User: The target is a probable chorismate pyruvate-lyase from Cycloclasticus: MPQQVVDWLLEPNSLTVRMKNTFDEPFSVNVLGQGLAKPLLADARYLNQRPYRYALIREVQLNINNQPFVFARTTLPRKAAHHLQELTHLGDKPLGEVIFSDPRLKRVGLDLAKIGCHQLNLQTQKMLEGQPHIWARRNAYQLNKHVFLVSEFFLPALFN

The starting antibody Fv, numbered sequentially along each chain, is: VH: QVQLVQSGAEVKKPGASVKVSCKASGYTFTDYAIEWVRQAPRQGLEWMGEIRIKFNYRRLNQKFKDRVTMTRDTSTSTVYMELSSLRSEDTAVYYCARGAEDIPIEYWGQGTLVTVSS VL: DIVMTQTPLSLSVTPGQPASISCRSSQSLLTSFGYNYLYWYLHKPGQPPQLLIYEASNRASGVPDRFSGSGSGTDFTLKISRVEAEDVGVYYCMQDYDDPDTFGGGTKVEIK

A model of the two together, with the target as the first chain:
């Protein structure tokens, strides 16, 4: 695994802050979708959520100069979404600004993988230009009693 | 079928500790949480805490926070609950139960009687 | 802590007759998504407790359809349409809306 990739995958703090500090061009968030949906089976199992139960799913692109550098998926179990309502009303604010400002935040799990592009939404898949695999991380975060996932998929533009 | 088998009854003196085991079978151990609930004689059920297997995660009832320790051993599919500084009011049947995010206490073990007496 | 109050404390029922158990919480258990974090358990003599109802109204796997749950917010009811000898035991409601998880005091159901 290239050192450049290692540095991004192992970022212990806000990925948003790291992006803003690394690149001079403007940072923005493009919200691709948010709503109640069934999570990926692997994510439901990672959360100890029974399969086929709905969760709040938010998918975004994190952009530098309007180019997507990271695709992110947040999976909030229904109880978590109810009790952490500020996370359900982010609009185009980066999730990292909200959760990393809370001193109670703990990262309770981290999973690293090289994954197939089919796990991305269709709009983001078109941007991979035939690249079959990308690096991703799946964070399990805790706020109070609630655990939720933030999966971040590092797109080729991040490394160019 | 889901099965939770607990260790046998114990008799302890005040001030001692007890460690109850809960061995799981019939499902993927790491996919679910384990909860602990106790029932003192002629009393209702009292939730003690939760441990998740995949995470560094424990959720403890504040009543017990300094006296209870929960650990897991994935190689034996076993969870342990240790209660220290025992008092006579800790005499109870201790249950483990499997839970999920949306059904926190679903399948129960058979219970372990812990008697605290001098 | 959320206080769960059950009534009655005990019930003596003729076999084949209905039974109804009430559970009131000290605060609403209803989420913005329309779910109630309210559960019902039966503790039969000589057995561990078993889940009957989850999310106020859904029967757990293997639970006979004579058991039904209803209610929302702070007031919940468990009904048994025709009580059978195997239904004897102590019934508990439970919430996991907020920390700590808490149970009601129990309702003992006996056969006359």
């Amino acid at each position: 695994m290239p050192q450049q990739v290692v540095d991004w995958l192992l970022e212990p703090n806000s990925l948003t802050v790291r992006m803003k500090n690394t690149f001079d061009e403007p940072f923005s968030v493009n919200v691709l979708g948010q709503g109640l949906a069934k999570p990926l089976l692997a994510d439901a199992r990672y959360l100890n959520q029974r399969p086929y139960r709905y969760a709040l799913i938010r998918e975004v692109q994190l952009n530098i100069n309007n180019q997507p550098f990271v695709f992110a998926r947040t999976t909030l179990p229904r109880k978590a979404a109810h009790h952490l309502q500020e996370l359900t009303h982010l609009g185009d604010k980066p999730l990292g600004e909200v959760i990393f400002s809370d001193p109670r935040l703990k990262r309770v799990g981290l999973d690293l993988a090289k994954i197939g592009c089919h796990q991305l939404n269709l709009q983001t898949q078109k941007m991979l230009e035939g690249q079959p695999h990308i690096w991703a991380r799946r964070n399990a975060y805790q706020l109070n009693k609630h655990v939720f996932l933030v999966s971040e998929f590092f797109l080729p533009a991040l490394f160019n | 079928q889901v099965q939770l088998v607990q260790s046998g009854a114990e008799v302890k003196k005040p001030g001692a500790s007890v460690k109850v085991s809960c061995k799981a079978s019939g499902y993927t151990f790491t996919d679910y949480a384990i909860e602990w609930v106790r029932q003192a004689p002629r009393q209702g059920l009292e939730w003690m805490g939760e441990i998740r297997i995949k995470f560094n995660y424990r959720r403890l009832n504040q009543k017990f926070k300094d006296r209870v320790t929960m650990t897991r051993d994935t190689s034996t599919s076993t969870v342990y609950m240790e209660l220290s500084s025992l008092r006579s009011e800790d005499t109870a049947v201790y249950y483990c139960a499997r839970g999920a995010e949306d059904i926190p206490i679903e399948y129960w073990g058979q219970g372990t009687l812990v008697t605290v007496s001098s | 802590d959320i206080v769960m109050t059950q009534t009655p404390l005990s019930l003596s029922v003729t076999p084949g007759q209905p039974a109804s158990i009430s559970c009131r919480s000290s605060q609403s258990l209803l989420t913005s998504f329309g779910y109630n974090y309210l559960y019902w358990y039966l503790h039969k003599p000589g057995q561990p407790p078993q889940l009957l109802i989850y999310e106020a109204s859904n029967r757990a796997s293997g639970v006979p359809d004579r058991f039904s749950g209803s209610g929302s917010g702070t007031d919940f009811t468990l009904k048994i349409s025709r009580v059978e000898a195997e239904d004897v035991g102590v019934y508990y409601c439970m919430q996991d809306y907020d920390d700590p998880d808490t149970f009601g005091g129990g309702t003992k159901v006996e056969i006359k």

How does it sit?

Expert: Nothing here has been made or measured; structures and outcomes alike are predictions. Heavy-chain CDR-H2 covers target Tyr46, Val108 and Val147, while CDR-H3 follows the target loop from Asn48 to Arg53. Light-chain loops surround target Arg78, Lys79 and His82 and reach Lys145.

User: With that as the baseline, what does heavy-chain Asp102Tyr do?

Expert: The predicted effect is negative. This CDR-H3 aspartate forms salt bridges with target Arg50 and Arg53. The variant cannot be placed reliably, but losing the charge that pairs with those arginines is a plausible cause.

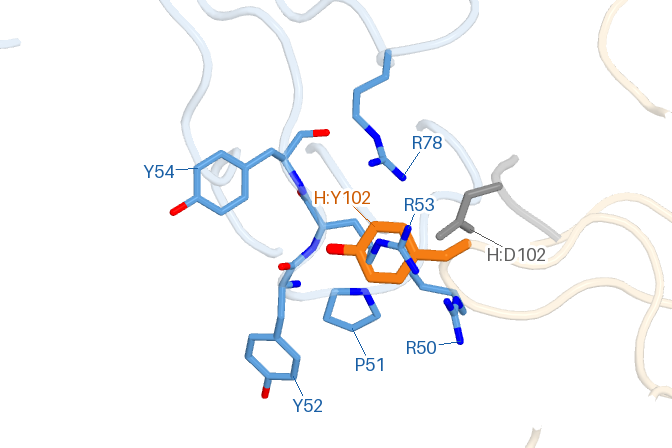
Heavy-chain Asp102Tyr overlaid on the baseline pose, with the old side chain gray, the new one orange, and target residues including Arg50 and Arg53 blue. Dashes in these pictures mark polar contacts in a single prediction; the text counts only contacts that most of the models share.

User: And light-chain Thr31Asn?

Expert: It underperforms in silico. The CDR-L1 threonine rests against target His82. The more polar asparagine may suit that ring less well, though its position is uncertain.

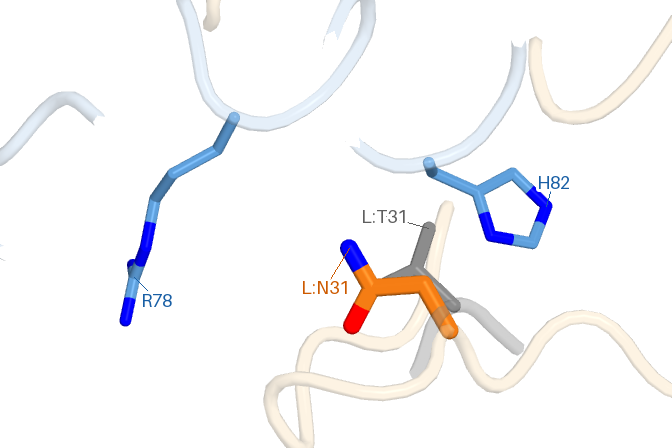
Light-chain Thr31Asn with target Arg78 and His82.

User: What about light-chain Asp98His?

Expert: This is computed to be unfavorable. The CDR-L3 aspartate only grazes target Lys145, and the variant's arrangement is unresolved, so the contacts don't explain the result.

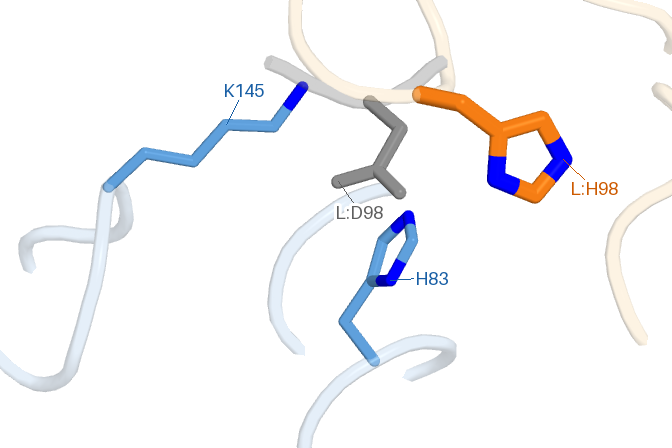
Light-chain Asp98His with target His83 and Lys145.

User: How does light-chain Tyr37Asp fare?

Expert: It is predicted to stabilize the complex greatly, and becomes the baseline. The CDR-L1 tyrosine lies against target Lys79 and hydrogen-bonds to its backbone. Aspartate keeps the packing and pairs with the lysine's positive charge, which probably drives the gain. Elsewhere, CDR-H3 gains hydrogen bonds to target Arg50 and Lys79, while light-chain Asp96 loses its hydrogen bond to Lys79 and light-chain Asp99 its salt bridge to target Lys145.

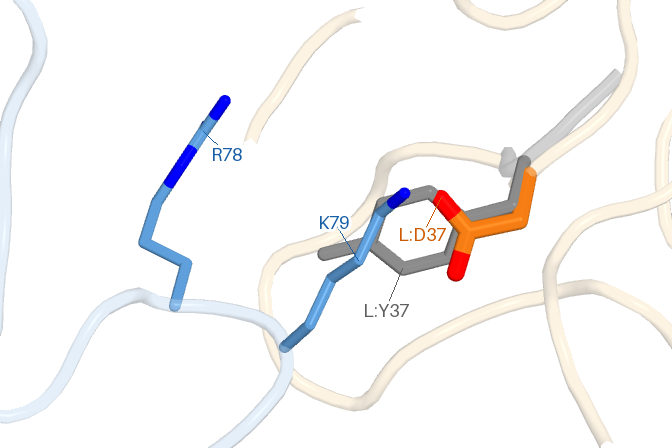
Light-chain Tyr37Asp with target Arg78 and Lys79.

User: What if heavy-chain Tyr32Asn comes with light-chain Tyr39Met, Glu55Val and Asp96Gln?

Expert: The combination is predicted to be strongly deleterious. In the baseline, heavy-chain Tyr32 merely brushes target Asn48 and Arg50. Light-chain Tyr39, however, hydrogen-bonds to target Lys79, light-chain Glu55 pairs with target Arg53 and Arg78, and light-chain Asp96 with target Lys79 and Lys145. Removing partners for those positive charges probably hurts, but there is no dependable structure, and no substitution can be singled out.

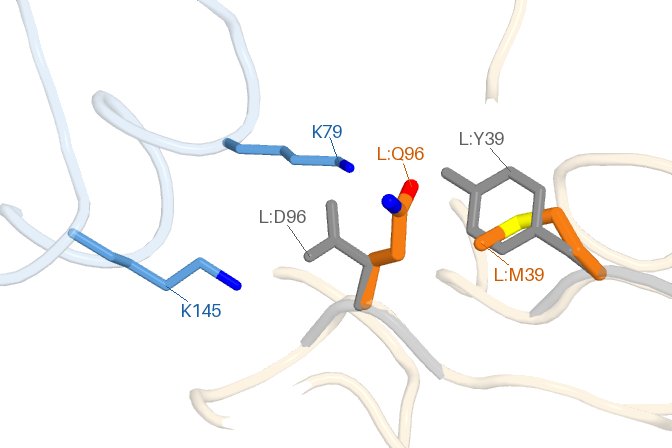
Light-chain Asp96Gln and Tyr39Met overlaid on the baseline pose, with target Lys79 and Lys145.

User: What does heavy-chain Ala100Asp do?

Expert: It outperforms the baseline in silico and is carried forward. The CDR-H3 alanine hardly reaches target Asn48 and Arg50, whereas aspartate packs against both and forms a salt bridge with Arg50. That arginine also gains a bridge to heavy-chain Glu106 while losing the one to heavy-chain Asp102. Its charge seems better accommodated overall, although heavy-chain Arg98 now lies close.

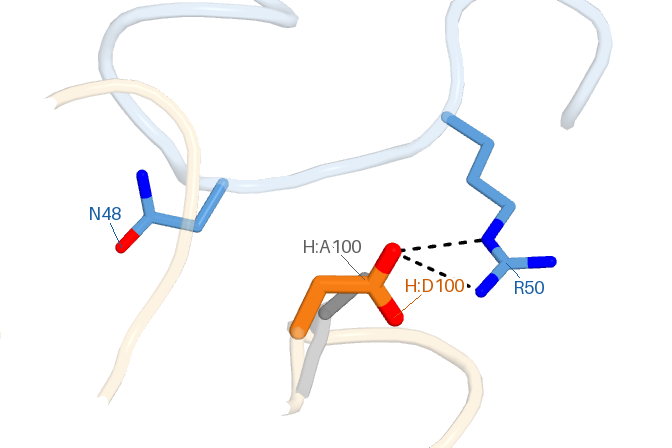
Heavy-chain Ala100Asp with target Asn48 and Arg50.

User: How about heavy-chain Phe55Lys and Glu101Asn with light-chain Phe33Tyr and Tyr35Ile?

Expert: The predicted effect is sharply negative. In the baseline, heavy-chain Phe55 covers target Tyr46, Val108, Ala140 and Val147, and heavy-chain Glu101 lies on target Gln49 and Pro77. Light-chain Phe33 and Tyr35 rest along the target helix carrying Arg78. Putting lysine on a nonpolar patch could be costly, but the variant's geometry is uncertain and any of the substitutions may contribute.

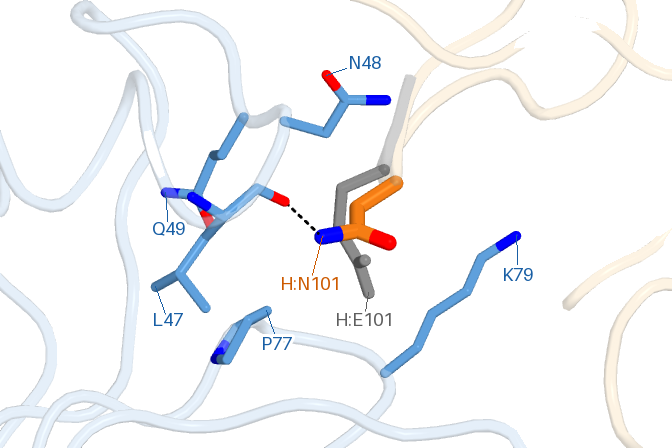
Heavy-chain Glu101Asn with target Asn48, Gln49, Pro77 and Lys79.

User: And heavy-chain Phe55Arg alone?

Expert: It is predicted to destabilize the complex severely. Arginine in this CDR-H2 position still touches target Tyr46 and hydrogen-bonds to its backbone, but gives up target Val108, Ala140 and Val147. Neighboring heavy-chain Asn56 and Tyr57 lose contacts too. New hydrogen bonds appear nearby, yet they seem poor compensation for putting a charge at a hydrophobic patch.

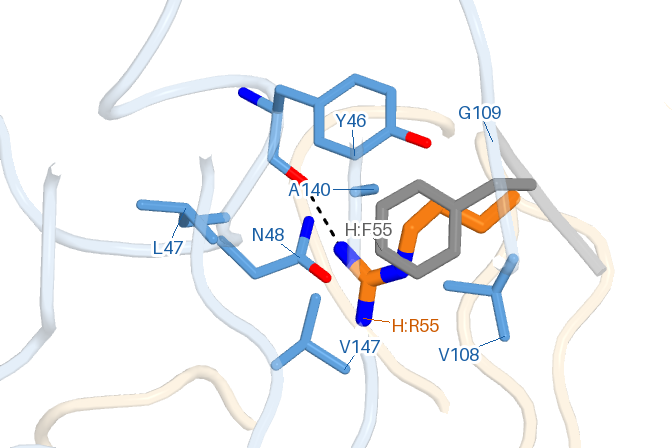
Heavy-chain Phe55Arg with target Tyr46, Val108, Ala140 and Val147.

User: What happens with heavy-chain Arg52Trp and Asp100Ser plus light-chain Ser32Gly and Tyr97His?

Expert: This variant underperforms badly in silico. Serine cannot keep heavy-chain Asp100's salt bridge to target Arg50. Also at risk are heavy-chain Arg52's hydrogen bond to the target Leu47 backbone and those from light-chain Ser32 and Tyr97 to target His82. With simultaneous changes and no trustworthy placement, the costs can't be separated.

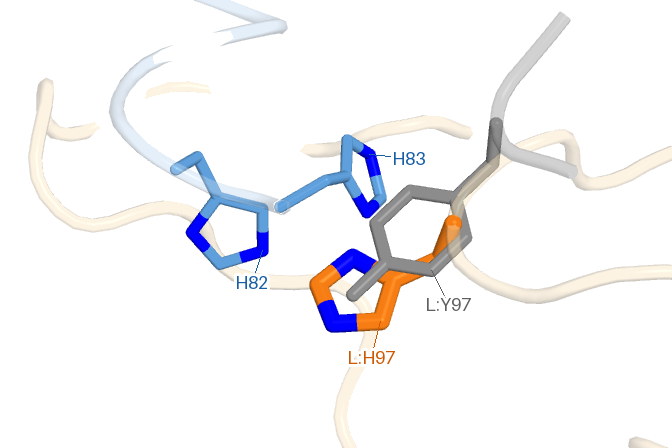
Light-chain Tyr97His with target His82 and His83.

User: And heavy-chain Asp31Glu, Phe55Leu and Glu101Gln with light-chain Tyr39Glu?

Expert: Together they are computed to be highly unfavorable. Heavy-chain Glu31 gains a salt bridge to target Arg45, and heavy-chain Gln101 a hydrogen bond to the target Leu47 backbone. However, the leucine misses target Val147, light-chain Glu39 loses the tyrosine's bond to target Lys79, and light-chain Asp96 loses its bridge to target Lys145. The losses apparently dominate, though which matters most is unclear.

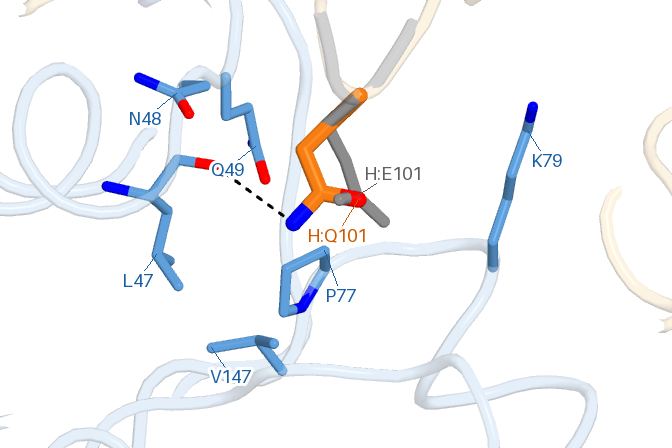
Heavy-chain Glu101Gln with target Leu47, Asn48, Gln49 and Pro77.

User: What about heavy-chain Glu101Tyr?

Expert: It is predicted to be deleterious. Tyrosine keeps this position's backbone hydrogen bonds to target Asn48 and Lys79 and its packing against Gln49 and Pro77, and now leans on Lys79 as well. Heavy-chain Asp31 stops packing against target Arg45, but the local contacts offer no clear explanation.

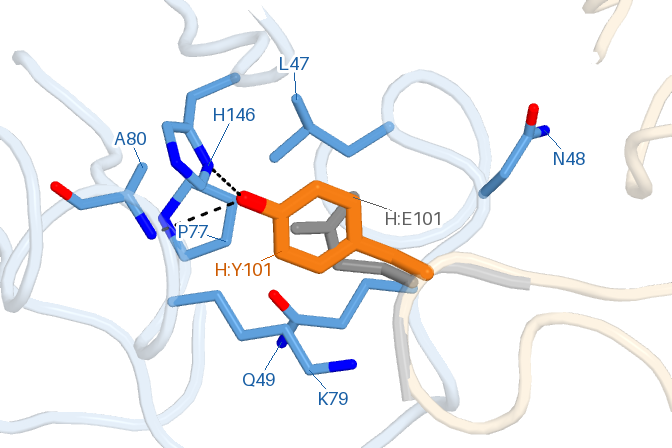
Heavy-chain Glu101Tyr with target Asn48, Gln49, Pro77 and Lys79.

User: How does heavy-chain Asp102Asn fare with light-chain Ser32Glu, Phe33Val and Tyr97Phe?

Expert: In silico, it underperforms by a wide margin. Asparagine lacks the charge that pairs with target Arg53. The light chain loses hydroxyls suited to bonding target His82, along with the ring covering target Leu36, Arg78, Ala81 and His82. Any of these could matter, and how the variant sits remains unclear.

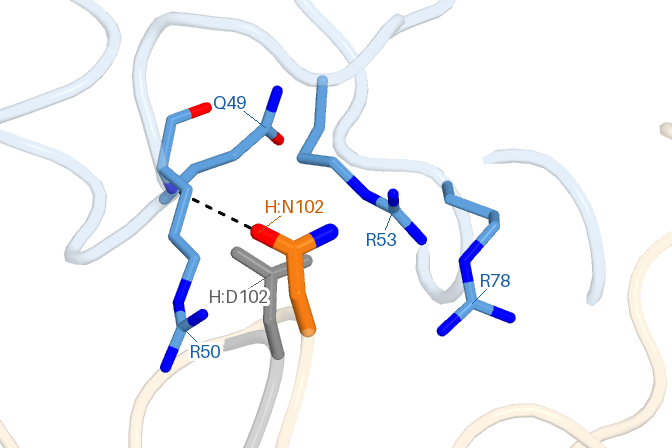
Heavy-chain Asp102Asn with target Arg50 and Arg53.

User: What about heavy-chain Ala33Thr and Phe55Leu with light-chain Phe33Tyr and Asp98Gly?

Expert: The predicted effect is positive, and the whole set enters the baseline. The CDR-H1 threonine packs against target Asn48, which alanine scarcely reaches. Leucine keeps target Tyr46 and Ala140, while target Val108 and Val147 pass to heavy-chain Tyr57 and Arg52, respectively. Light-chain Tyr33 preserves the phenylalanine's packing, and the glycine's backbone hydrogen-bonds to target Lys145. No substitution earns the credit alone; the leucine and tyrosine also appear in variants that fare much worse.

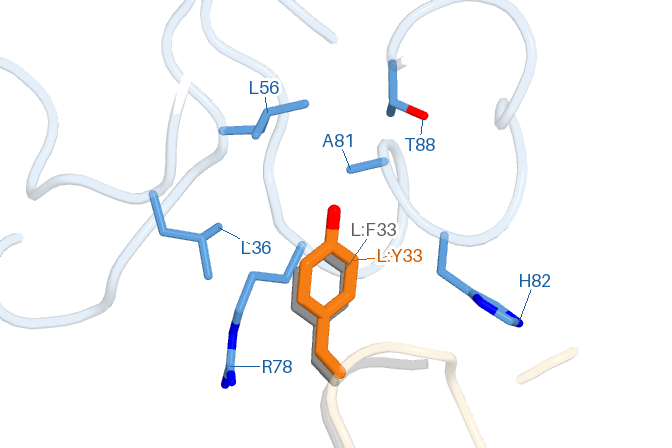
Light-chain Phe33Tyr with target Leu36, Arg78, Ala81 and His82.

User: And heavy-chain Arg98Gln?

Expert: It is predicted to be neutral, so the baseline keeps arginine. Glutamine removes a positive charge from CDR-H3 near target Arg50 but makes no lasting target contact. The repulsion may cost little, perhaps because acidic residues lie nearby.

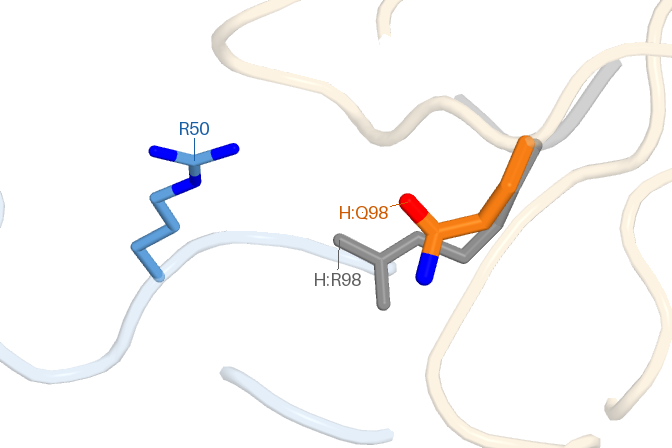
Heavy-chain Arg98Gln with target Arg50.

User: Which design ranks best overall?

Expert: The one carrying heavy-chain Ala33Thr, Phe55Leu and Ala100Asp with light-chain Phe33Tyr, Tyr37Asp and Asp98Gly. It far outperforms the start in silico, with a confidently modelled interface.

Its sequence is: VH: QVQLVQSGAEVKKPGASVKVSCKASGYTFTDYTIEWVRQAPRQGLEWMGEIRIKLNYRRLNQKFKDRVTMTRDTSTSTVYMELSSLRSEDTAVYYCARGDEDIPIEYWGQGTLVTVSS VL: DIVMTQTPLSLSVTPGQPASISCRSSQSLLTSYGYNDLYWYLHKPGQPPQLLIYEASNRASGVPDRFSGSGSGTDFTLKISRVEAEDVGVYYCMQDYGDPDTFGGGTKVEIK

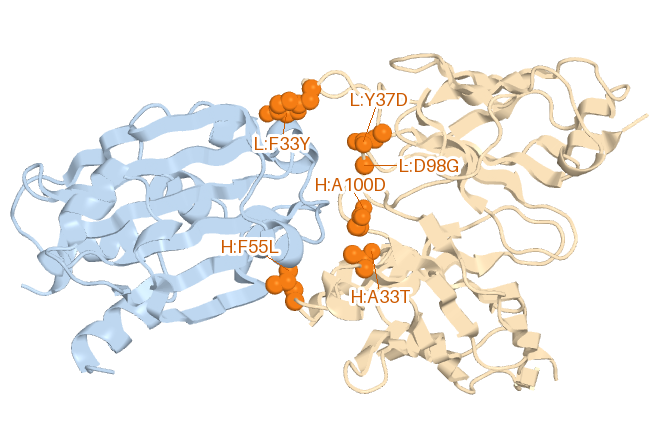
The whole final complex, with the target pale blue, the binder pale orange, and side chains that differ from the start as orange spheres.

User: What does this target want from a binder?

Expert: The predictions favor well-placed acidic side chains: light-chain Asp37 at target Lys79, and heavy-chain Asp100 and Asp102 at target Arg50 and Arg53. Single substitutions support each. Light-chain Glu55 and Asp96 appear to serve similarly, though they change only in a group.

The predictions also favor a hydrophobic side chain at heavy-chain position 55, against target Tyr46 and Ala140. More tentatively, they favor an aromatic ring at light-chain position 33, the hydroxyls of light-chain Ser32 and Tyr97 at target His82, and light-chain Tyr39 at target Lys79.

They disfavor a positive charge at heavy-chain 55, tyrosine at heavy-chain 101 or 102, asparagine at light-chain 31 and histidine at light-chain 98. Extra negative charge is no guarantee either: the added acids predicted to help both reach a positive partner directly.